The starting design is an antibody Fv whose heavy chain (HC) and light chain (LC) sit against a largely helical target, a DUF6074 family protein from Methylobacteriaceae.

Target sequence: MAAILAFPLARRRGLIRKQGARLAEMPPREAEKHLAYLLRQQGEAMGRRGLDPAEIERQVAALETAVRCEIVRNLASYGGAA

Starting design: VH: DVQLQESGPSLVKPSQTLSLTCSVTGDSITDGSWSWIRKFPGNRLEYMGYVALFGITLYNPSLKSRISITRDTSKNQYYLDLNSVTTEDTATYYCANSWFDYWGQGTLVTVSA VL: DIVLTQSPATLSVTPGNSVSLSCRASQSDSLLFHWYQQKSHESPRLLIKFAKLRDSGIPSRFSGSGSGTDFTLSINSVETEDFGMYFCQQHNAPQPTFGGGTKLEIK

Structure prediction before any mutation:
Amino acid sequence: MAAILAFPLARRRGLIRKQGARLAEMPPREAEKHLAYLLRQQGEAMGRRGLDPAEIERQVAALETAVRCEIVRNLASYGGAA
Amino acid sequence: DVQLQESGPSLVKPSQTLSLTCSVTGDSITDGSWSWIRKFPGNRLEYMGYVALFGITLYNPSLKSRISITRDTSKNQYYLDLNSVTTEDTATYYCANSWFDYWGQGTLVTVSA
Amino acid sequence: DIVLTQSPATLSVTPGNSVSLSCRASQSDSLLFHWYQQKSHESPRLLIKFAKLRDSGIPSRFSGSGSGTDFTLSINSVETEDFGMYFCQQHNAPQPTFGGGTKLEIK
């Protein structure tokens, strides 16, 4: 069961930074669909590694939060003041 | 555009189960997480719980397992069941997406003998 | 749970004057703070996300500031359509919580 305790997705800073920048350049609705696809892909990969479904949902939720924060961070630096 | 709409009874008797439906249009409910929130007569908002992206549910502990949130992806609907209601469960109930930028209109449910 | 305390509970203002609404968190985490407006007979409306970013379509007279445990919503030159309830919200795991609200009413 040791392999079931995965490295937290929300700590994958390279992924988060890249996706945040990419999604910030899209129209909001398109960005939402791409984010949903990213989250499904990451969750399915964790499932193939045998992680517990409840843990997968926690990890995916934390990743979503981190990516959305990064999107906003990119938009804020773009406009400066909102 | 994403739209959410609550439906269900406006009056429920004490000890019964309050059951509400949220109908979602403009997006698939499998593409996000979906929440239930209620507002009490004193304007206090309480987060009740959600059904997550992969179908796992998370509930506010204060509801002490009285709550059940389920979904039917073929109808693009998700549901609230709140068991053993009392007059203290009288509130306006809202469905909303996980980031609270889309809310339903709200439905007032009164719990009264 | 993270408790959000909003003050004042009620704020009376003459249209044209400016006001500030306060939200204080019980813990000093990196909290994701949002502000909502709710007018009579309407659903909550997202105003400010991530403490300071106005949502699309929100007038510039609304602004947010703060960090740590203390957050402020400012409304410059209040208009008659601004009266109603204002809620802060934190969006951290394990679950969101809302403040008790501030009622903005005409003086």

Numbering is sequential along each chain, and residues without an HC or LC label belong to the target. In CDR-H2, HC Leu53, HC Phe54 and HC Ile56 cover a patch between Leu39 and Val60. HC Trp99 lies against Glu64, Thr65 and Arg68, while HC Asp1 and HC Asp31 form salt bridges with Arg29 and Arg40, respectively. The LC reaches Thr65, Cys69, Val72 and Ala82.

All structures and binding outcomes here are computer predictions, not measurements. Each candidate is compared with the template, the best design up to that point.

## HC Phe54 to Arg

What happens when HC Phe54, in CDR-H2, becomes Arg? The predicted effect is strongly negative. Phe packs against Arg40, Gly43, Glu57 and Val60, and its backbone hydrogen bonds to Glu57. With Arg, the complex cannot be placed reliably. A flexible cation is probably a poor substitute for a flat, nonpolar ring, especially beside Arg40.

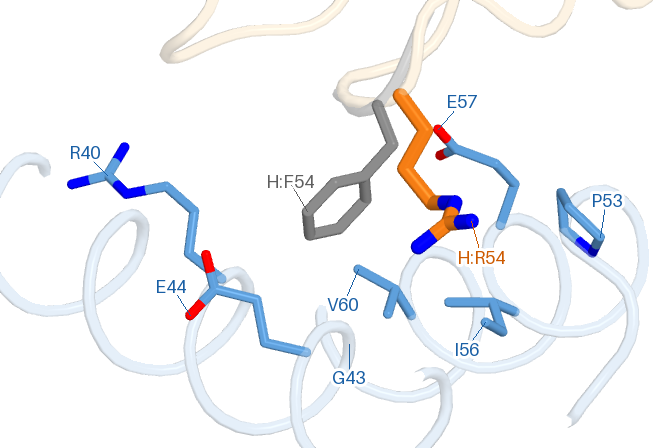
HC Phe54 to Arg near Arg40, Glu57 and Val60, with the old side chain gray, the new one orange and target residues blue. The close-ups each come from a single predicted structure, whose polar contacts are dashed; the text goes by what most predictions agree on, which may be fewer bonds.

## HC Phe54 to His

How does His fare in place of HC Phe54? This candidate has a large negative predicted effect, and its binding mode is uncertain. His keeps a ring, but a smaller and more polar one, which may cover Gly43 and Val60 less well.

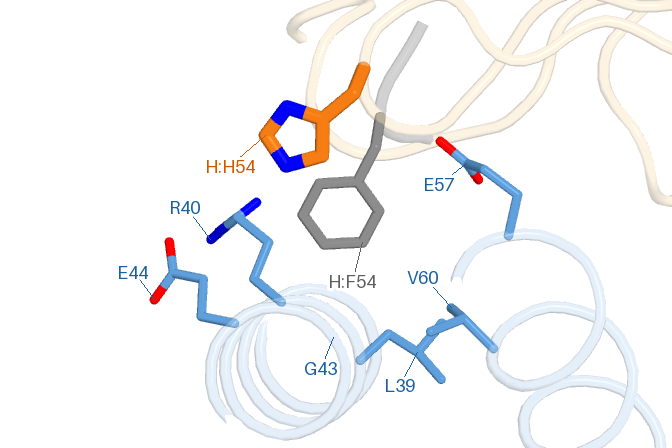
HC Phe54 to His, with Arg40, Gly43, Glu57 and Val60.

## LC Arg54 to Tyr

What does changing LC Arg54 to Tyr do in CDR-L2? The effect on predicted binding is negative. Arg rests against Ala82, the target's last residue, whereas the Tyr candidate has no dependable placement. Positive charge may suit the chain end, though this modest contact leaves the cause unclear.

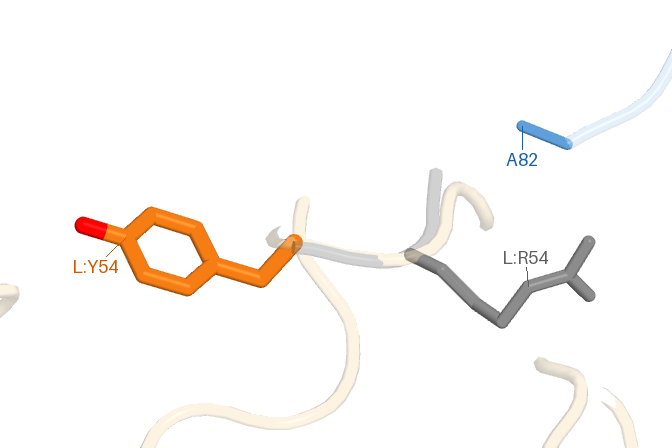
LC Arg54 to Tyr beside Ala82.

## HC Ser98 to Asp

What follows from replacing HC Ser98 with Asp in CDR-H3? A sharply negative effect is predicted. Ser only grazes Glu64, and with Asp no clear arrangement emerges. The new carboxylate would plausibly repel Glu64, the hydrogen bond partner of neighbouring HC Trp99.

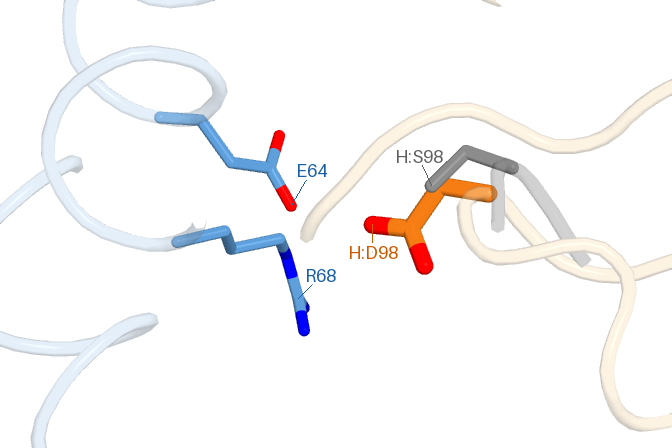
HC Ser98 to Asp, with Glu64 and Arg68.

## HC Leu53 to Met

How does the design respond when HC Leu53 becomes Met? The predicted effect is heavily negative. This CDR-H2 Leu lies against Leu39 and Arg40, but the Met candidate's position on the target is unresolved. Both side chains are hydrophobic, so the longer, unbranched shape of Met may be the difficulty.

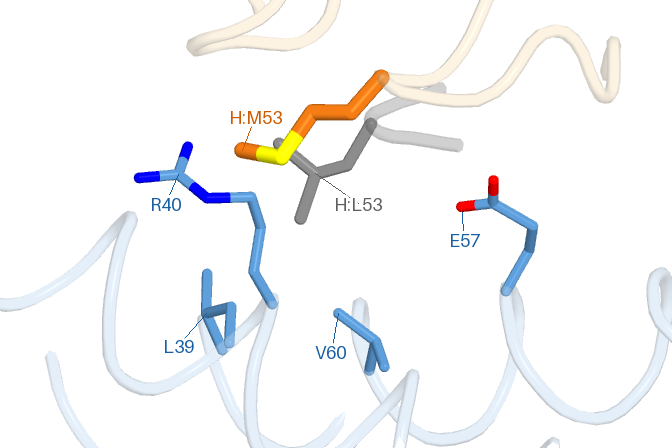
HC Leu53 to Met, with Leu39, Arg40, Glu57 and Val60.

## HC Ile56 to Tyr

What comes of substituting Tyr for HC Ile56 in CDR-H2? The predicted effect is plainly negative. Ile nestles against Pro53 and Glu57, while Tyr gives no trustworthy model of the complex. A broad ring may be too bulky for this stretch of helix.

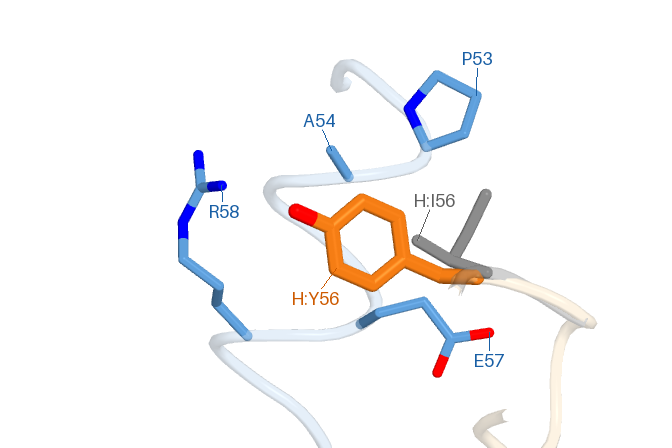
HC Ile56 to Tyr, with Pro53, Ala54, Glu57 and Arg58.

## HC Asp31 to Tyr

What if HC Asp31, in CDR-H1, becomes Tyr? The substitution has a strongly negative predicted effect. Asp forms a salt bridge with Arg40, which neutral Tyr cannot make, and the candidate's docking is uncertain. Lost charge pairing is a likely cause, perhaps with added bulk.

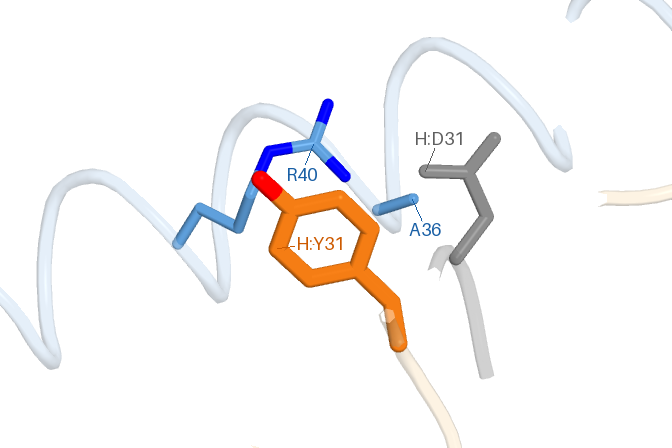
HC Asp31 to Tyr, with Ala36 and Arg40.

## HC Gly55 to Asp

How does changing HC Gly55 to Asp affect the design? For predicted binding, the effect is very negative. Gly just brushes Glu57, and with Asp no reliable complex is found. This CDR-H2 turn may need a backbone shape that Gly adopts most easily, and nearby Glu57 could add repulsion.

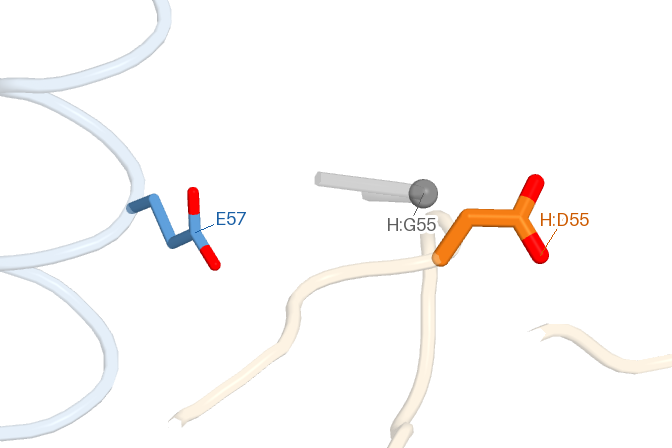
HC Gly55 to Asp beside Glu57.

## HC Ala52 to Gly

What happens when HC Ala52 becomes Gly? The predicted effect is positive, and this candidate becomes the template. Both residues make only glancing contact with Glu57, so the contacts do not explain the gain. Removing the methyl group may let CDR-H2 settle more comfortably.

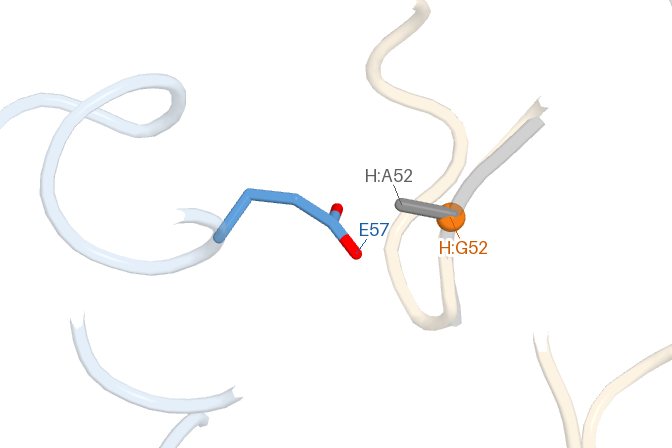
HC Ala52 to Gly beside Glu57.

## HC Phe54 to Leu

How does Leu perform in place of HC Phe54? A large negative effect is predicted. Phe now touches the target's Ile56 as well as Arg40, Gly43, Glu57 and Val60, whereas the Leu candidate cannot be positioned with confidence. Hydrophobicity alone seems insufficient without the ring's broad face.

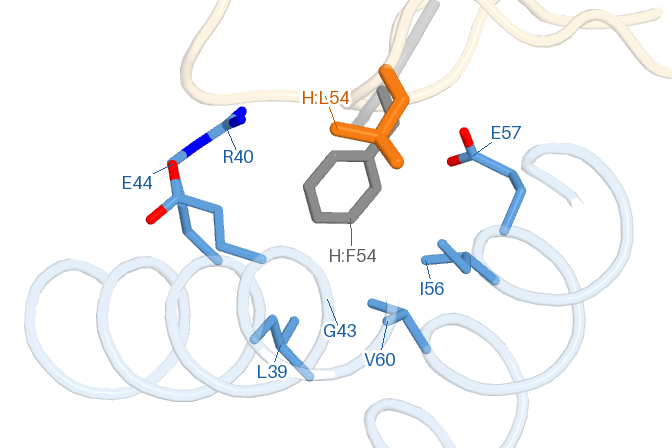
HC Phe54 to Leu, with Arg40, Gly43, Ile56, Glu57 and Val60.

## HC Leu53 to Ile

What does changing HC Leu53 to Ile do? The predicted effect is about neutral, so the template stays. Either residue packs against Leu39 and hydrogen bonds to Glu57 through its backbone, and LC Leu32 picks up contact with Cys69. Taken with the Met result, this suggests a preference for compact, branched side chains.

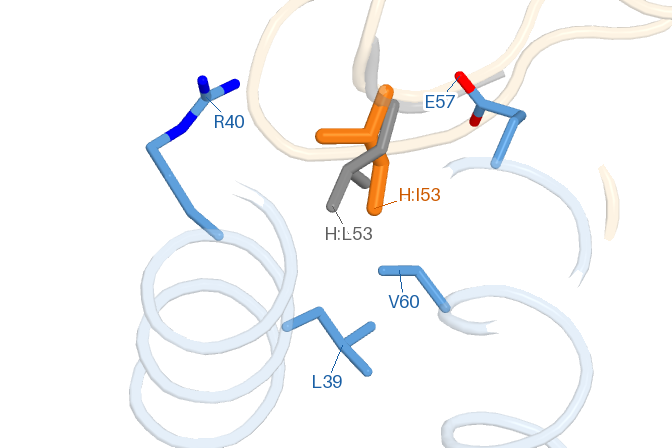
HC Leu53 to Ile, with Leu39, Arg40, Glu57 and Val60.

## HC Gly55 to Val

What is the result of replacing HC Gly55 with Val? The predicted effect is strongly negative. In place of Gly's light touch on Glu57, there is no settled binding mode. Since uncharged Val also fares badly, loop geometry seems a better explanation than charge alone.

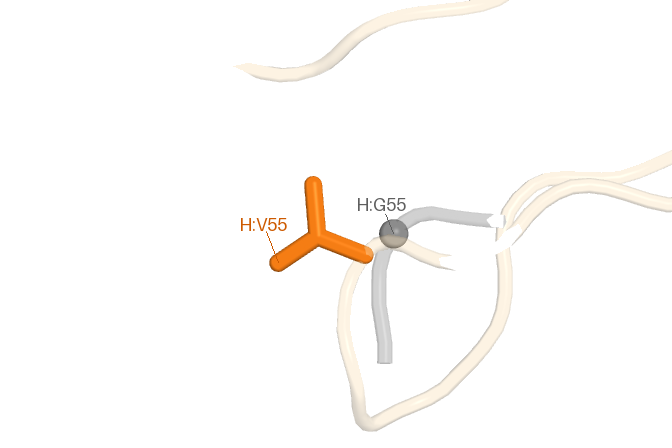
HC Gly55 to Val, with no target residue close enough to draw.

## HC Thr57 to Ala

What if HC Thr57, in CDR-H2, becomes Ala? A positive effect is predicted, making this the new template. Neither residue has a lasting target contact. Elsewhere, HC Leu58 gains packing against Arg58 and LC Leu32 against Cys69, while HC Gly26 loses a backbone hydrogen bond to Arg29 and LC Leu53 leaves Val72. The benefit is probably indirect, through a small adjustment in seating.

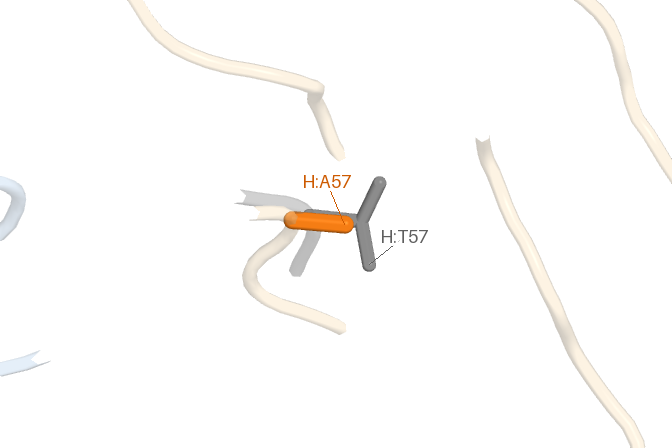
HC Thr57 to Ala, with no target residue within drawing range.

## HC Phe54 to Leu, with HC Ala57

How does HC Phe54 to Leu fare on this template? The predicted effect is strongly negative. The binder takes a different pose, with Leu against Leu39, Arg40 and Val60. Phe's contacts with Gly43, Ile56 and Glu57 are gone, including the backbone hydrogen bond, suggesting that the ring helps fix the binder's orientation.

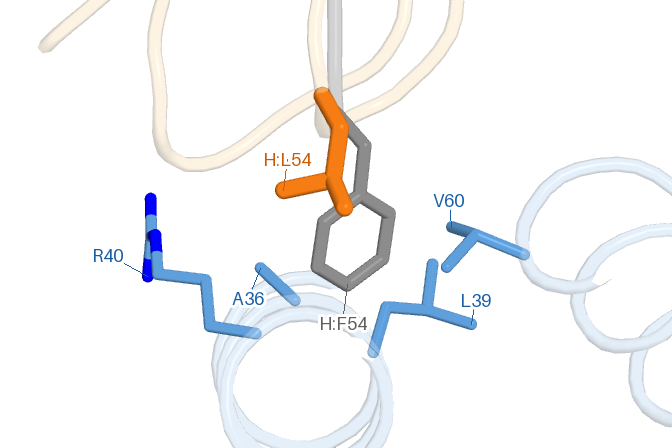
HC Phe54 to Leu, with Ala36, Leu39, Arg40 and Val60.

## LC Asp29 to Val

What follows when LC Asp29 becomes Val in CDR-L1? Here the predicted effect is positive, and the substitution joins the template. Neither side chain steadily touches the target, but HC Asp31 regains its salt bridge with Arg40, which the preceding template lacks. Val may stabilize its own loop, although the contacts do not show how that would reach the HC.

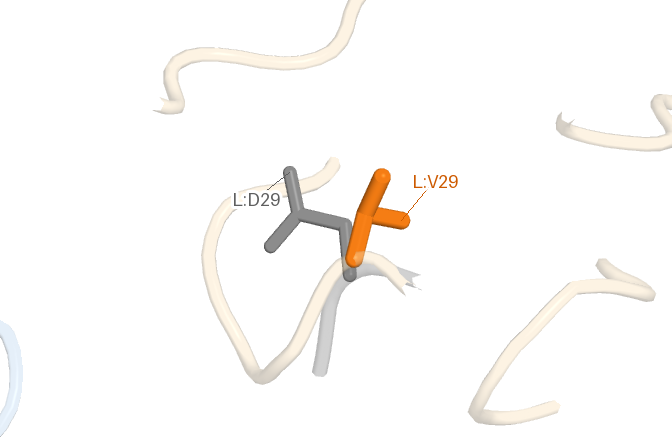
LC Asp29 to Val, with no target residue near enough to show.

## HC Ile56 to Phe

How does the design take to Phe in place of HC Ile56? The substitution is strongly negative for predicted binding. Ile packs against Pro53, Ala54 and Glu57, with a backbone hydrogen bond to Glu57, while Phe leaves the pose in doubt. As with Tyr, the ring probably fits poorly, with or without a hydroxyl.

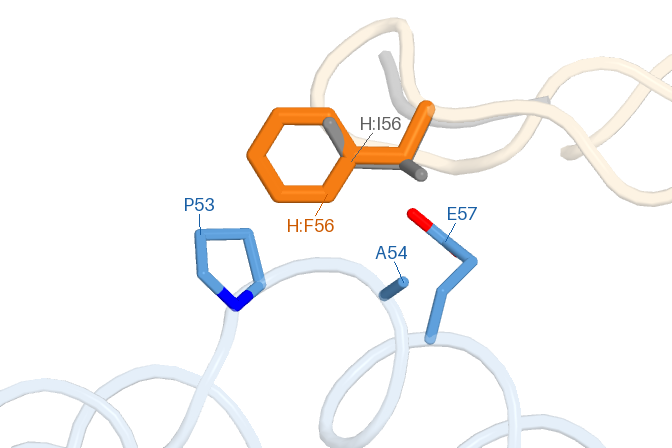
HC Ile56 to Phe, with Pro53, Ala54 and Glu57.

## LC Asn92 to Leu

What does substituting Leu for LC Asn92 do in CDR-L3? The predicted effect is negligible, and the template is unchanged. Neither residue holds a contact with the target, so the added hydrophobic surface apparently finds no partner. LC Leu31 loses its packing against Arg73 without an evident cost.

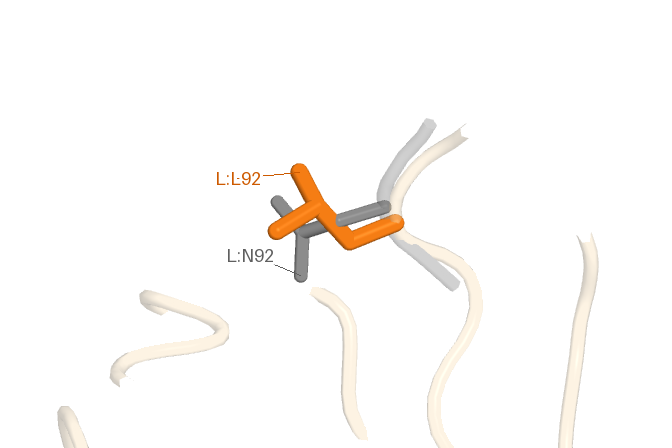
LC Asn92 to Leu, with no target residue close enough to appear.

## HC Phe54 to Leu, with LC Val29

What does HC Phe54 to Leu do alongside LC Val29? Once more, the predicted effect is strongly negative. Phe spans Arg40, Gly43, Ile56, Glu57 and Val60, while Leu yields no convincing placement. The retained substitutions do not appear to relieve the dependence on this ring.

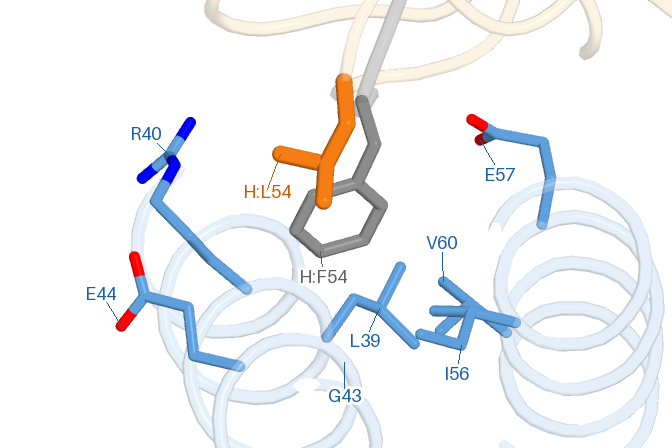
HC Phe54 to Leu, with Arg40, Gly43, Ile56, Glu57 and Val60.

## The final design and the target's preferences

The best design overall carries HC Ala52 to Gly, HC Thr57 to Ala and LC Asp29 to Val. Its predicted binding is far better than that of the start, and its interface is confidently modelled.

Final design: VH: DVQLQESGPSLVKPSQTLSLTCSVTGDSITDGSWSWIRKFPGNRLEYMGYVGLFGIALYNPSLKSRISITRDTSKNQYYLDLNSVTTEDTATYYCANSWFDYWGQGTLVTVSA VL: DIVLTQSPATLSVTPGNSVSLSCRASQSVSLLFHWYQQKSHESPRLLIKFAKLRDSGIPSRFSGSGSGTDFTLSINSVETEDFGMYFCQQHNAPQPTFGGGTKLEIK

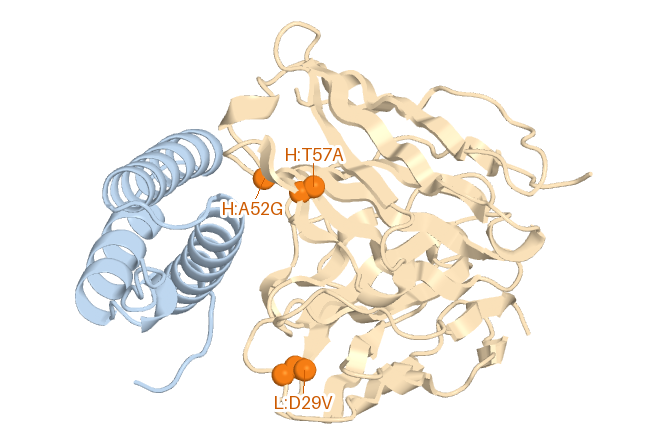
The whole final complex, with the target pale blue, the binder pale orange and side chains that differ from the start as orange spheres.

The predictions favor keeping the CDR-H2 core: Phe at HC 54 over Arg40, Gly43 and Val60, Leu or Ile at HC 53 against Leu39, Gly at HC 55, and Ile at HC 56 beside Pro53. Backbone hydrogen bonds tie this loop to Glu57. They also favor Asp at HC 31, which finally pairs with Lys33 and Arg40.

Other modelled contacts are untested by substitution. HC Asp27 pairs with Arg29 and Lys33, HC Trp99 covers Glu64, Thr65 and Arg68, and LC Leu31, LC Leu32 and LC Phe50 give hydrophobic cover around Cys69.

The predicted gains come from positions with little or no direct contact, favoring Gly at HC 52, Ala at HC 57 and Val at LC 29. The predictions argue against Arg, His or Leu at HC 54, Met at HC 53, Asp or Val at HC 55, aromatic rings at HC 56, Tyr at HC 31 or LC 54, and Asp at HC 98 next to Glu64.